Tuning a nanobody against a lipoprotein

The starting design is a 122-residue nanobody that sits against the strands of its target, a lipoprotein.

Target sequence: MKYLLASTLALVIVAASTTTNAQTSPGGDTPKQECAIGYVTGIGGAAQSFREYLATPDRDKFRFLADNPIQCKVSDEGRASGCTGITSLRHEEVSVYDDIDSTTMAVVARVELDRGTYPVIIVVQKRDVQCKEQ

Starting nanobody: QVQLQESGGGLVQPGGSLRLSCAASGFTFDDYLMSWVRQAPGEGREWVSYILSKNGAIYYARSVKGRFTIARDNVKNTLYLLMDSLKSDDTAVYYCARVVFGSSYGDSVVHWGQGTQVTVSS

Predicted starting complex, target first:
């Protein structure tokens, strides 16, 4: 009745510093987004409709905007699909989604549809986006 | 197969608090939008809050900002909505929803939970 095994385990406690490695390389060729949330003042819309808008002569752009409001099909299950058209954004809070090219980006914006407000991806000009944290 | 199950709804007095939970299974965290959506009787769906998985951006509807908090536990694969200072206008069915965005067309696919009723009455 003498089976007391004393196992001494030397536990070295090392204070672990959890470092989040944020990429802070400004001005590089890396296509990284600088902010997660921004405000948009300008025109945006479904990718094809936005390209058509940009190709429209300036004198006709206001009429194009009026004639091509953003519309999506909304199913009974709440799926927004087949989005077309463009919309005017007035300091609208958006979530930055992706980089497209040197002048345009994709953002998640909320659009008013017949059955409520839905988050959709729209294309905007980068120059129209102001980062919330700056 | 994506499955979303809400819980934590109920009857509460104005000024009260609730915590909604959404147990999620059948997907990995990619470029998804995990959200809470509510629908009051006779009304359209309102996107109350969401987290964009890609960069962690959080949105709150103006009607709930400062009162509601969205949170995600990746270990438990669970989405939360902490609701404080509840008002009668917060009475609705609350849905957990996962939004997957299509490629270049602005299309989305929404996977809905079954919903949980929140009733705020004096």
């Amino acid at each position: 009745m003498k089976y007391l095994l004393a196992s001494t385990l030397a536990l070295v406690i090392v204070a672990a510093s959890t470092t989040t490695n944020a990429q802070t390389s400004p001005g590089g060729d890396t296509p990284k987004q600088e902010c997660a949330i921004g405000y948009v003042t300008g025109i945006g819309g479904a990718a094809q409709s936005f390209r058509e808008y940009l190709a429209t002569p300036d004198r006709d752009k206001f009429r194009f905007l009026a004639d091509n409001p953003i519309q999506c099909k909304v199913s009974d299950e709440g799926r927004a699909s087949g989005c077309t058209g463009i919309t005017s954004l007035r300091h609208e809070e958006v979530s930055v989604y992706d980089d497209i090219d040197s002048t345009t980006m994709a953002v998640v914006a909320r659009v008013e549809l017949d059955r409520g407000t839905y988050p959709v991806i729209i294309v905007v000009q980068k120059r129209d986006v102001q980062c919330k944290e700056q | 197969q994506v499955q979303l199950q809400e819980s934590g709804g109920g009857l509460v007095q104005p000024g009260g608090s609730l915590r909604l939970s959404c147990a999620a299974s059948g997907f990995t965290f990619d470029d998804y939008l995990m959200s809470w959506v509510r629908q009051a009787p006779g009304e359209g769906r309102e996107w109350v809050s969401y987290i964009l998985s890609k960069n962690g951006a959080i949105y709150y509807a103006r009607s709930v900002k400062g009162r509601f908090t969205i949170a995600r536990d990746n270990v438990k694969n669970t989405l939360y909505l902490l609701m404080d200072s509840l008002k009668s206008d917060d009475t609705a069915v609350y849905y957990c929803a996962r939004v997957v965005f299509g490629s270049s067309y602005g299309d989305s696919v929404v996977h809905w939970g079954q919903g949980t009723q929140v009733t705020v009455s004096s």

All structures and binding effects here are computed rather than measured. Residues are numbered sequentially along each chain, not by an antibody scheme.

In the binder's CDR2 loop, Leu52 and Lys54 rest on target Tyr97, while Tyr50, Asn55 and Tyr59 supply hydrogen bonds. In CDR3, Phe101 nestles among target Tyr97, Val108, Val120 and Ile121, and binder Ser108 pairs backbones with target Ala80. The framework adds contacts through Arg45, Trp47 and Trp112. Each trial makes one substitution in the working design, the best nanobody so far.

1. Is complex formation favored or disfavored by changing tyrosine 105 to methionine? Neither, the prediction says. This CDR3 tyrosine has no stable contact, whereas methionine reaches target Ala47, Ile100, Ala106, Ile121 and Val123. Binder Tyr59 loses its hydrogen bond to target Arg110, which may offset the new hydrophobic packing. Tyrosine stays.

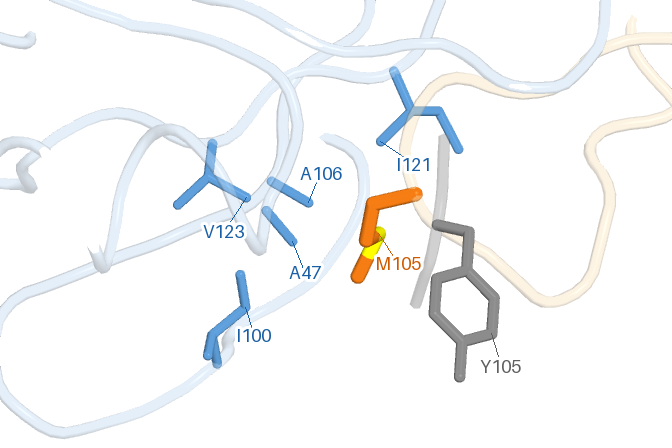
Tyrosine 105 (gray) to methionine (orange), with target Ala47, Ile100, Ala106, Ile121 and Val123 in blue. These views use one predicted model apiece and draw its polar contacts as dashes; the text goes by what most predictions agree on, which may be fewer bonds.

2. How does the tyrosine 105 to isoleucine variant bind compared with the working design? It is predicted to bind about as well. Isoleucine settles against target Ala47, Ile121, Ile122 and Val123, where tyrosine had no lasting hold. The contacts do not explain why this brings no gain, and the working design is unchanged.

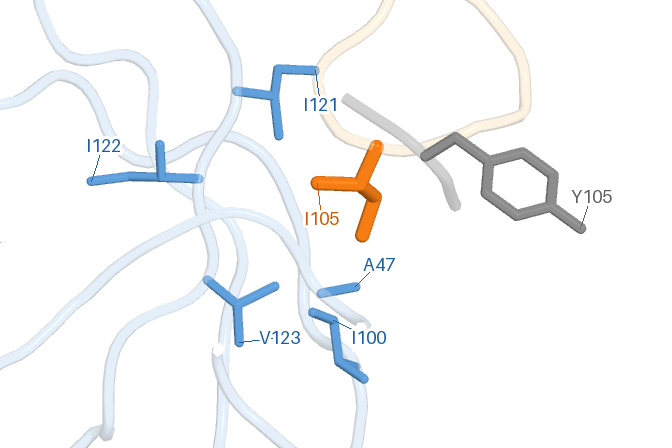
Tyrosine 105 to isoleucine, with target Ala47, Ile100, Ile121, Ile122 and Val123.

3. Is leucine 52 to isoleucine an upgrade for binding? No, it is a predicted sideways move. The CDR2 side chain keeps target Tyr97 and adds Val108, while binder Trp112 slips off target Gly78. These equally sized hydrophobic residues seem to do the same job, so leucine remains.

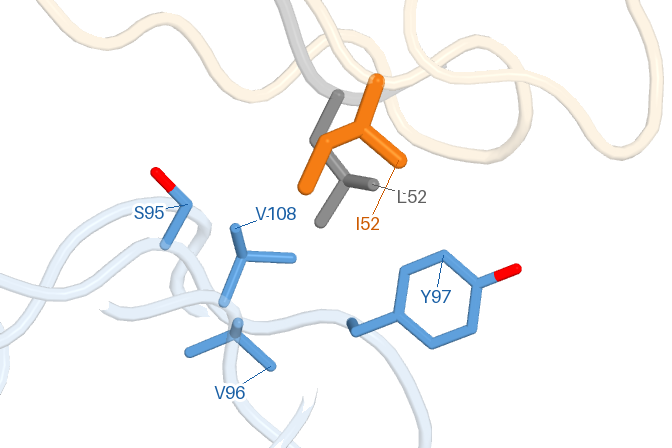
Leucine 52 to isoleucine, with target Ser95, Val96, Tyr97 and Val108.

4. Does alanine 57 to serine favor or disfavor the complex? It is predicted to favor it. Alanine, in CDR2, touches target Ala36. Serine keeps that contact, adds target Ile37 and hydrogen-bonds to target Ser95. The likely benefit is a hydroxyl that finds a polar partner with little added bulk. Ser57 joins the working design.

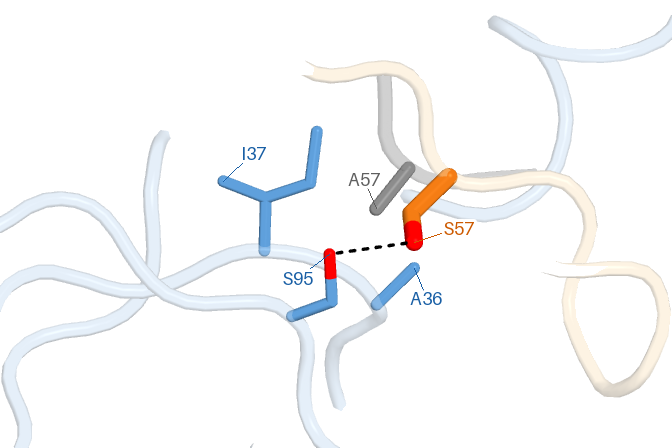
Alanine 57 to serine, with target Ala36, Ile37 and Ser95.

5. How does binding compare after changing serine 57 to lysine? It is predicted to be far weaker. Serine fits against target Ala36, Ile37 and Ser95, but the lysine variant cannot be placed reliably on the target. A long, charged chain may be too much for a spot that accepts alanine and serine. Serine is retained.

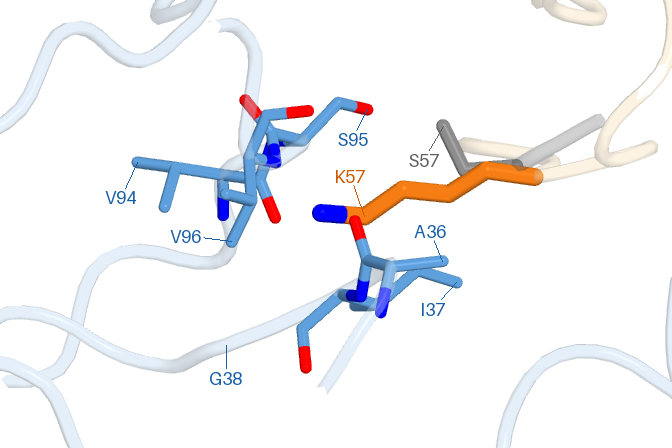
Serine 57 to lysine, with the variant laid onto the earlier design's pose beside target Ala36, Ile37 and Ser95.

6. Is asparagine 55 to phenylalanine an upgrade? No, it is a large predicted downgrade. This CDR2 asparagine lies against target Ala36 and hydrogen-bonds to the backbone of target Val96. Phenylalanine's bulkier side chain cannot make that bond, a plausible cause, though the variant's binding position is too uncertain to tell. Asparagine stays.

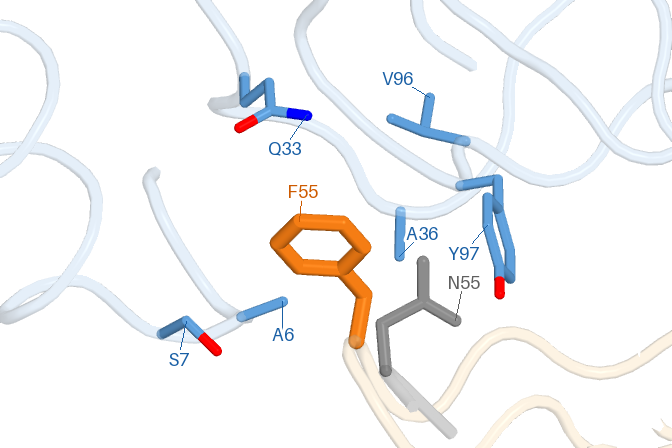
Asparagine 55 to phenylalanine, with target Gln33, Ala36, Val96 and Tyr97.

7. Is complex formation favored or disfavored by isoleucine 58 to proline? It is strongly disfavored in the prediction. Isoleucine only grazes target Ile37 and Glu93, yet with proline no dependable arrangement emerges. Proline restricts the backbone and removes its amide hydrogen, so it may distort CDR2. The substitution is dropped.

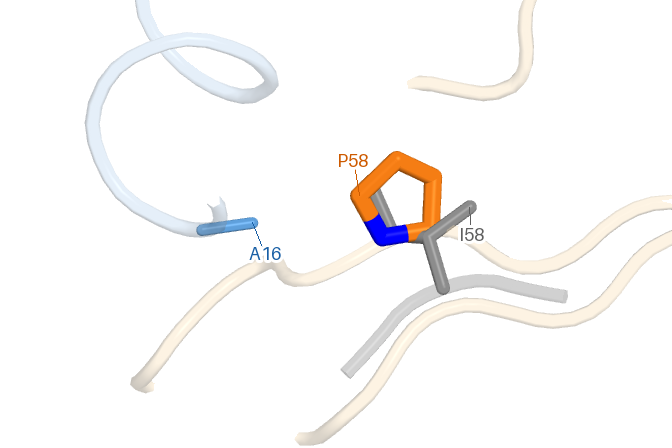
Isoleucine 58 to proline, with the variant laid onto the earlier design's pose and target Ala16 drawn.

8. How does the valine 110 to tyrosine variant bind next to the working design? It is predicted to bind far more tightly. Valine, in CDR3, merely brushes target Gly78 and Arg79. Tyrosine lies against both, plus target Ala80, Tyr118 and Pro119. It also pairs backbones with Gly78 and hydrogen-bonds to the backbone of Pro119. That combination apparently outweighs the loss of binder Lys65's salt bridge to target Glu93 and of hydrogen bonds from binder Ser108 and Trp112. Tyr110 is carried forward.

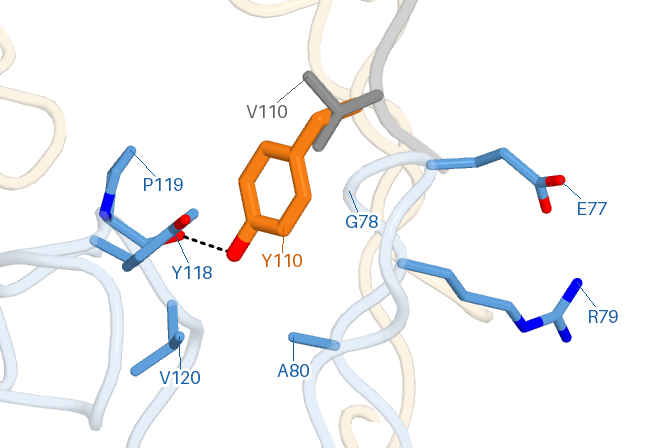
Valine 110 to tyrosine, with target Gly78, Arg79, Ala80, Tyr118 and Pro119.

9. Is tyrosine 59 to asparagine an upgrade? No, predicted binding falls sharply. The CDR2 tyrosine leans on target Arg110, whereas asparagine touches target Glu93 and bonds to its backbone. Binder Trp47 trades partners and Tyr50 gains contacts, but Ser57 and Phe101 lose some packing. An aromatic ring against arginine seems worth more than the new hydrogen bonds, and tyrosine stays.

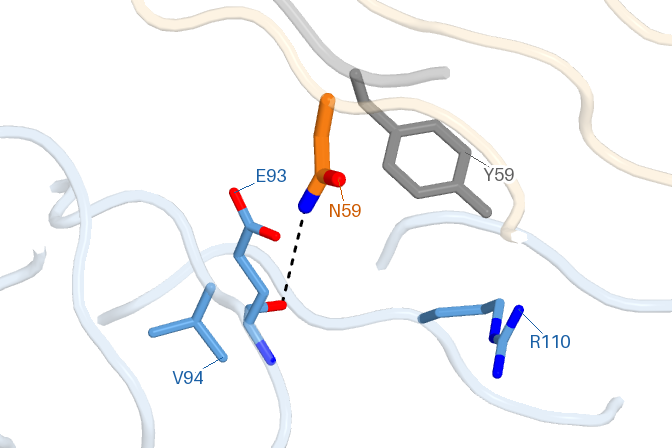
Tyrosine 59 to asparagine, with target Glu93, Val94 and Arg110.

10. Does asparagine 55 to aspartate favor or disfavor the complex? It is predicted to disfavor it heavily. Asparagine now bonds to the backbones of target Ala36 and Val96, while aspartate only skims Ala36. Binder Leu52 and Lys54 also leave target Tyr97, despite gains elsewhere. Asparagine's amide can donate hydrogen bonds to backbone carbonyls, which probably explains why neither aspartate nor phenylalanine replaces it. Asn55 is kept.

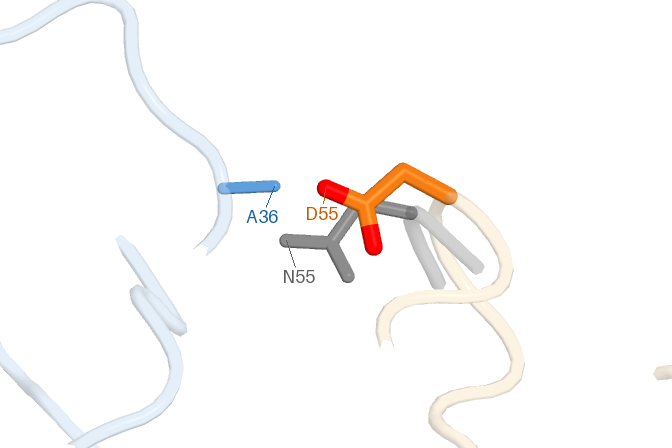
Asparagine 55 to aspartate, with the old binder laid onto the new pose beside target Ala36.

11. How does the tyrosine 110 to alanine variant compare? It is expected to bind far more weakly. Tyrosine's broad packing and its bonds to target Gly78 and Pro119 give way to faint contact with target Glu77 and Gly78. Binder Arg45 and Tyr50 lose contacts too. Like valine, alanine is presumably too short to span the site, so tyrosine remains.

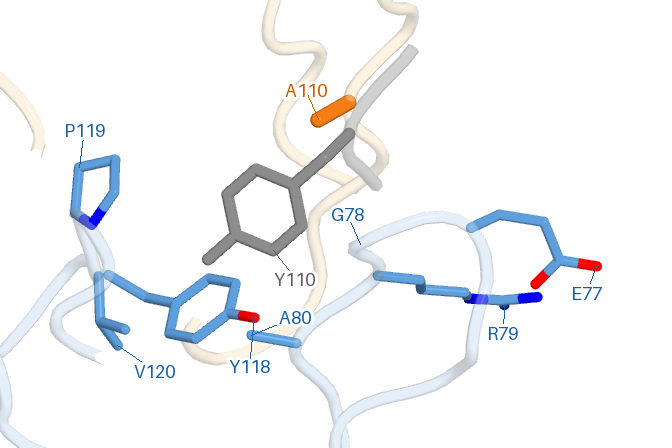
Tyrosine 110 to alanine, with target Glu77, Gly78, Tyr118 and Pro119.

12. Is serine 104 to aspartate an upgrade? Yes, it is a predicted upgrade. The CDR3 serine has no consistent partner, aspartate hardly reaches target Ala47, and binder Tyr50 loses its packing against target Pro119. These contacts do not account for the gain. Asp104 enters the working design.

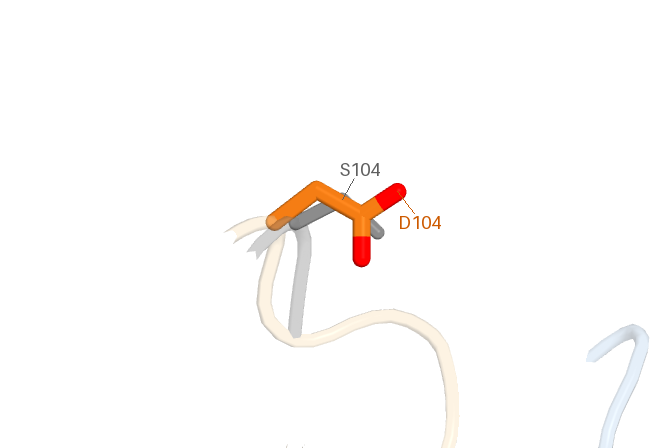
Serine 104 to aspartate, with no target residue close enough to be drawn.

13. Is complex formation favored or disfavored by leucine 52 to phenylalanine? It is predicted to be strongly disfavored. Leucine rests on target Tyr97, while the variant has no trustworthy placement. Since isoleucine is tolerated here, the larger, rigid ring may simply not fit. Leucine stays.

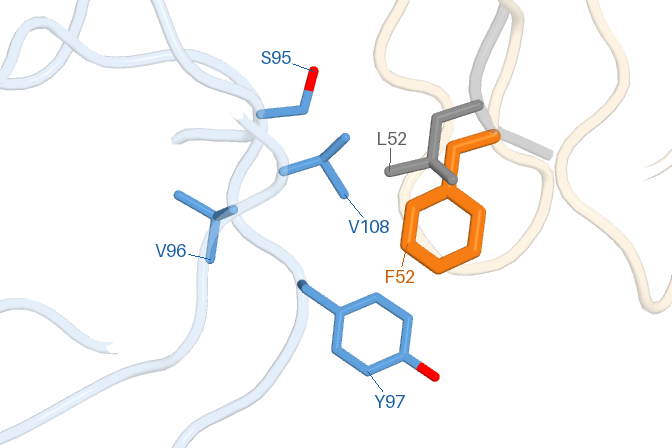
Leucine 52 to phenylalanine, with target Ser95, Val96, Tyr97 and Val108.

14. How does the tyrosine 105 to methionine variant bind compared with the current working design? It is predicted to bind more tightly. Tyrosine by now touches target Tyr97, Asp98, Ile100, Ala106 and Ile121, with a hydrogen bond to Asp98. Methionine occupies a different, largely nonpolar patch of target Gly45, Ala46, Ile70, Cys72, Cys83 and Val120. Binder Asp104 gains a bond to the backbone of target Ala47, though binder Asp107 loses a salt bridge to target Arg79. This substitution was neutral in trial 1, so the intervening changes may have put the patch within reach. Met105 is adopted.

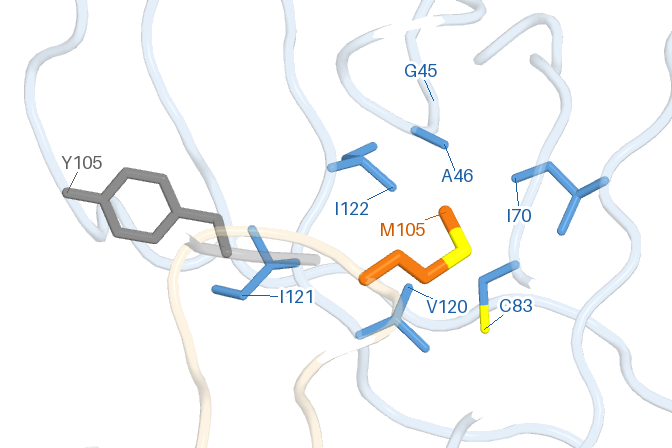
Tyrosine 105 to methionine, with the old binder laid onto the new pose near target Gly45, Ala46, Ile70, Cys83 and Val120.

15. Is tyrosine 110 to tryptophan an upgrade? No, it is a steep predicted downgrade. Tryptophan touches target Gly78, Arg79 and Tyr118, but loses target Val74 and Pro119 along with tyrosine's hydrogen bonds. Binder Asp104 also lets go of target Ala47. Aromatic bulk alone seems insufficient without tyrosine's shape and hydroxyl, and Tyr110 stays.

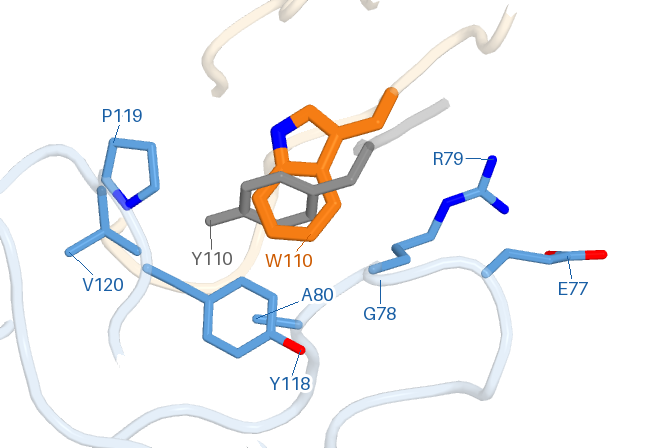
Tyrosine 110 to tryptophan, with target Gly78, Arg79, Tyr118 and Pro119.

The best design combines alanine 57 to serine, serine 104 to aspartate, tyrosine 105 to methionine and valine 110 to tyrosine. It is predicted to bind far better than the start, with a confidently modeled interface.

Final nanobody: QVQLQESGGGLVQPGGSLRLSCAASGFTFDDYLMSWVRQAPGEGREWVSYILSKNGSIYYARSVKGRFTIARDNVKNTLYLLMDSLKSDDTAVYYCARVVFGSDMGDSVYHWGQGTQVTVSS

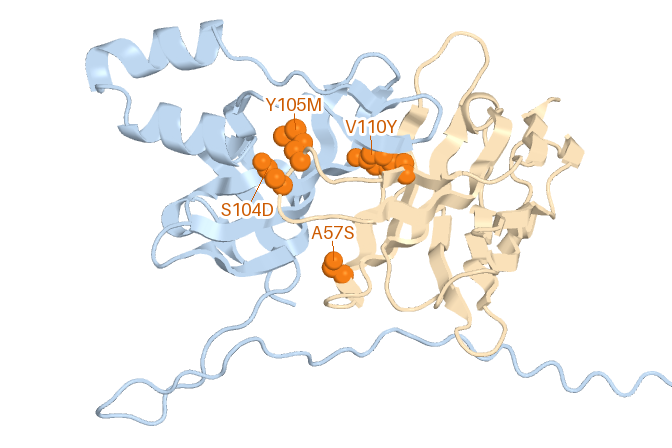
The whole final complex, with the target pale blue, the binder pale orange and the side chains that differ from the start as orange spheres.

In the binder's CDR3, the predictions favor tyrosine at 110, packing against target Tyr118 and Pro119 and bonding to the target backbone. They favor aspartate at 104, for unclear reasons, and with the other substitutions present, methionine at 105 on the nonpolar patch around target Ile70. Binder Phe101, Ser108, Arg45 and Trp47 also carry the modeled interface, though no trial varies them.

In CDR2, the predictions favor a medium aliphatic residue at 52, a hydrogen-bond-donating amide at 55, a small hydroxyl at 57 and tyrosine at 59 against target Arg110. They argue against bulky replacements at 52, 55 and 57, aspartate at 55, proline at 58, asparagine at 59, and either a small side chain or tryptophan at 110.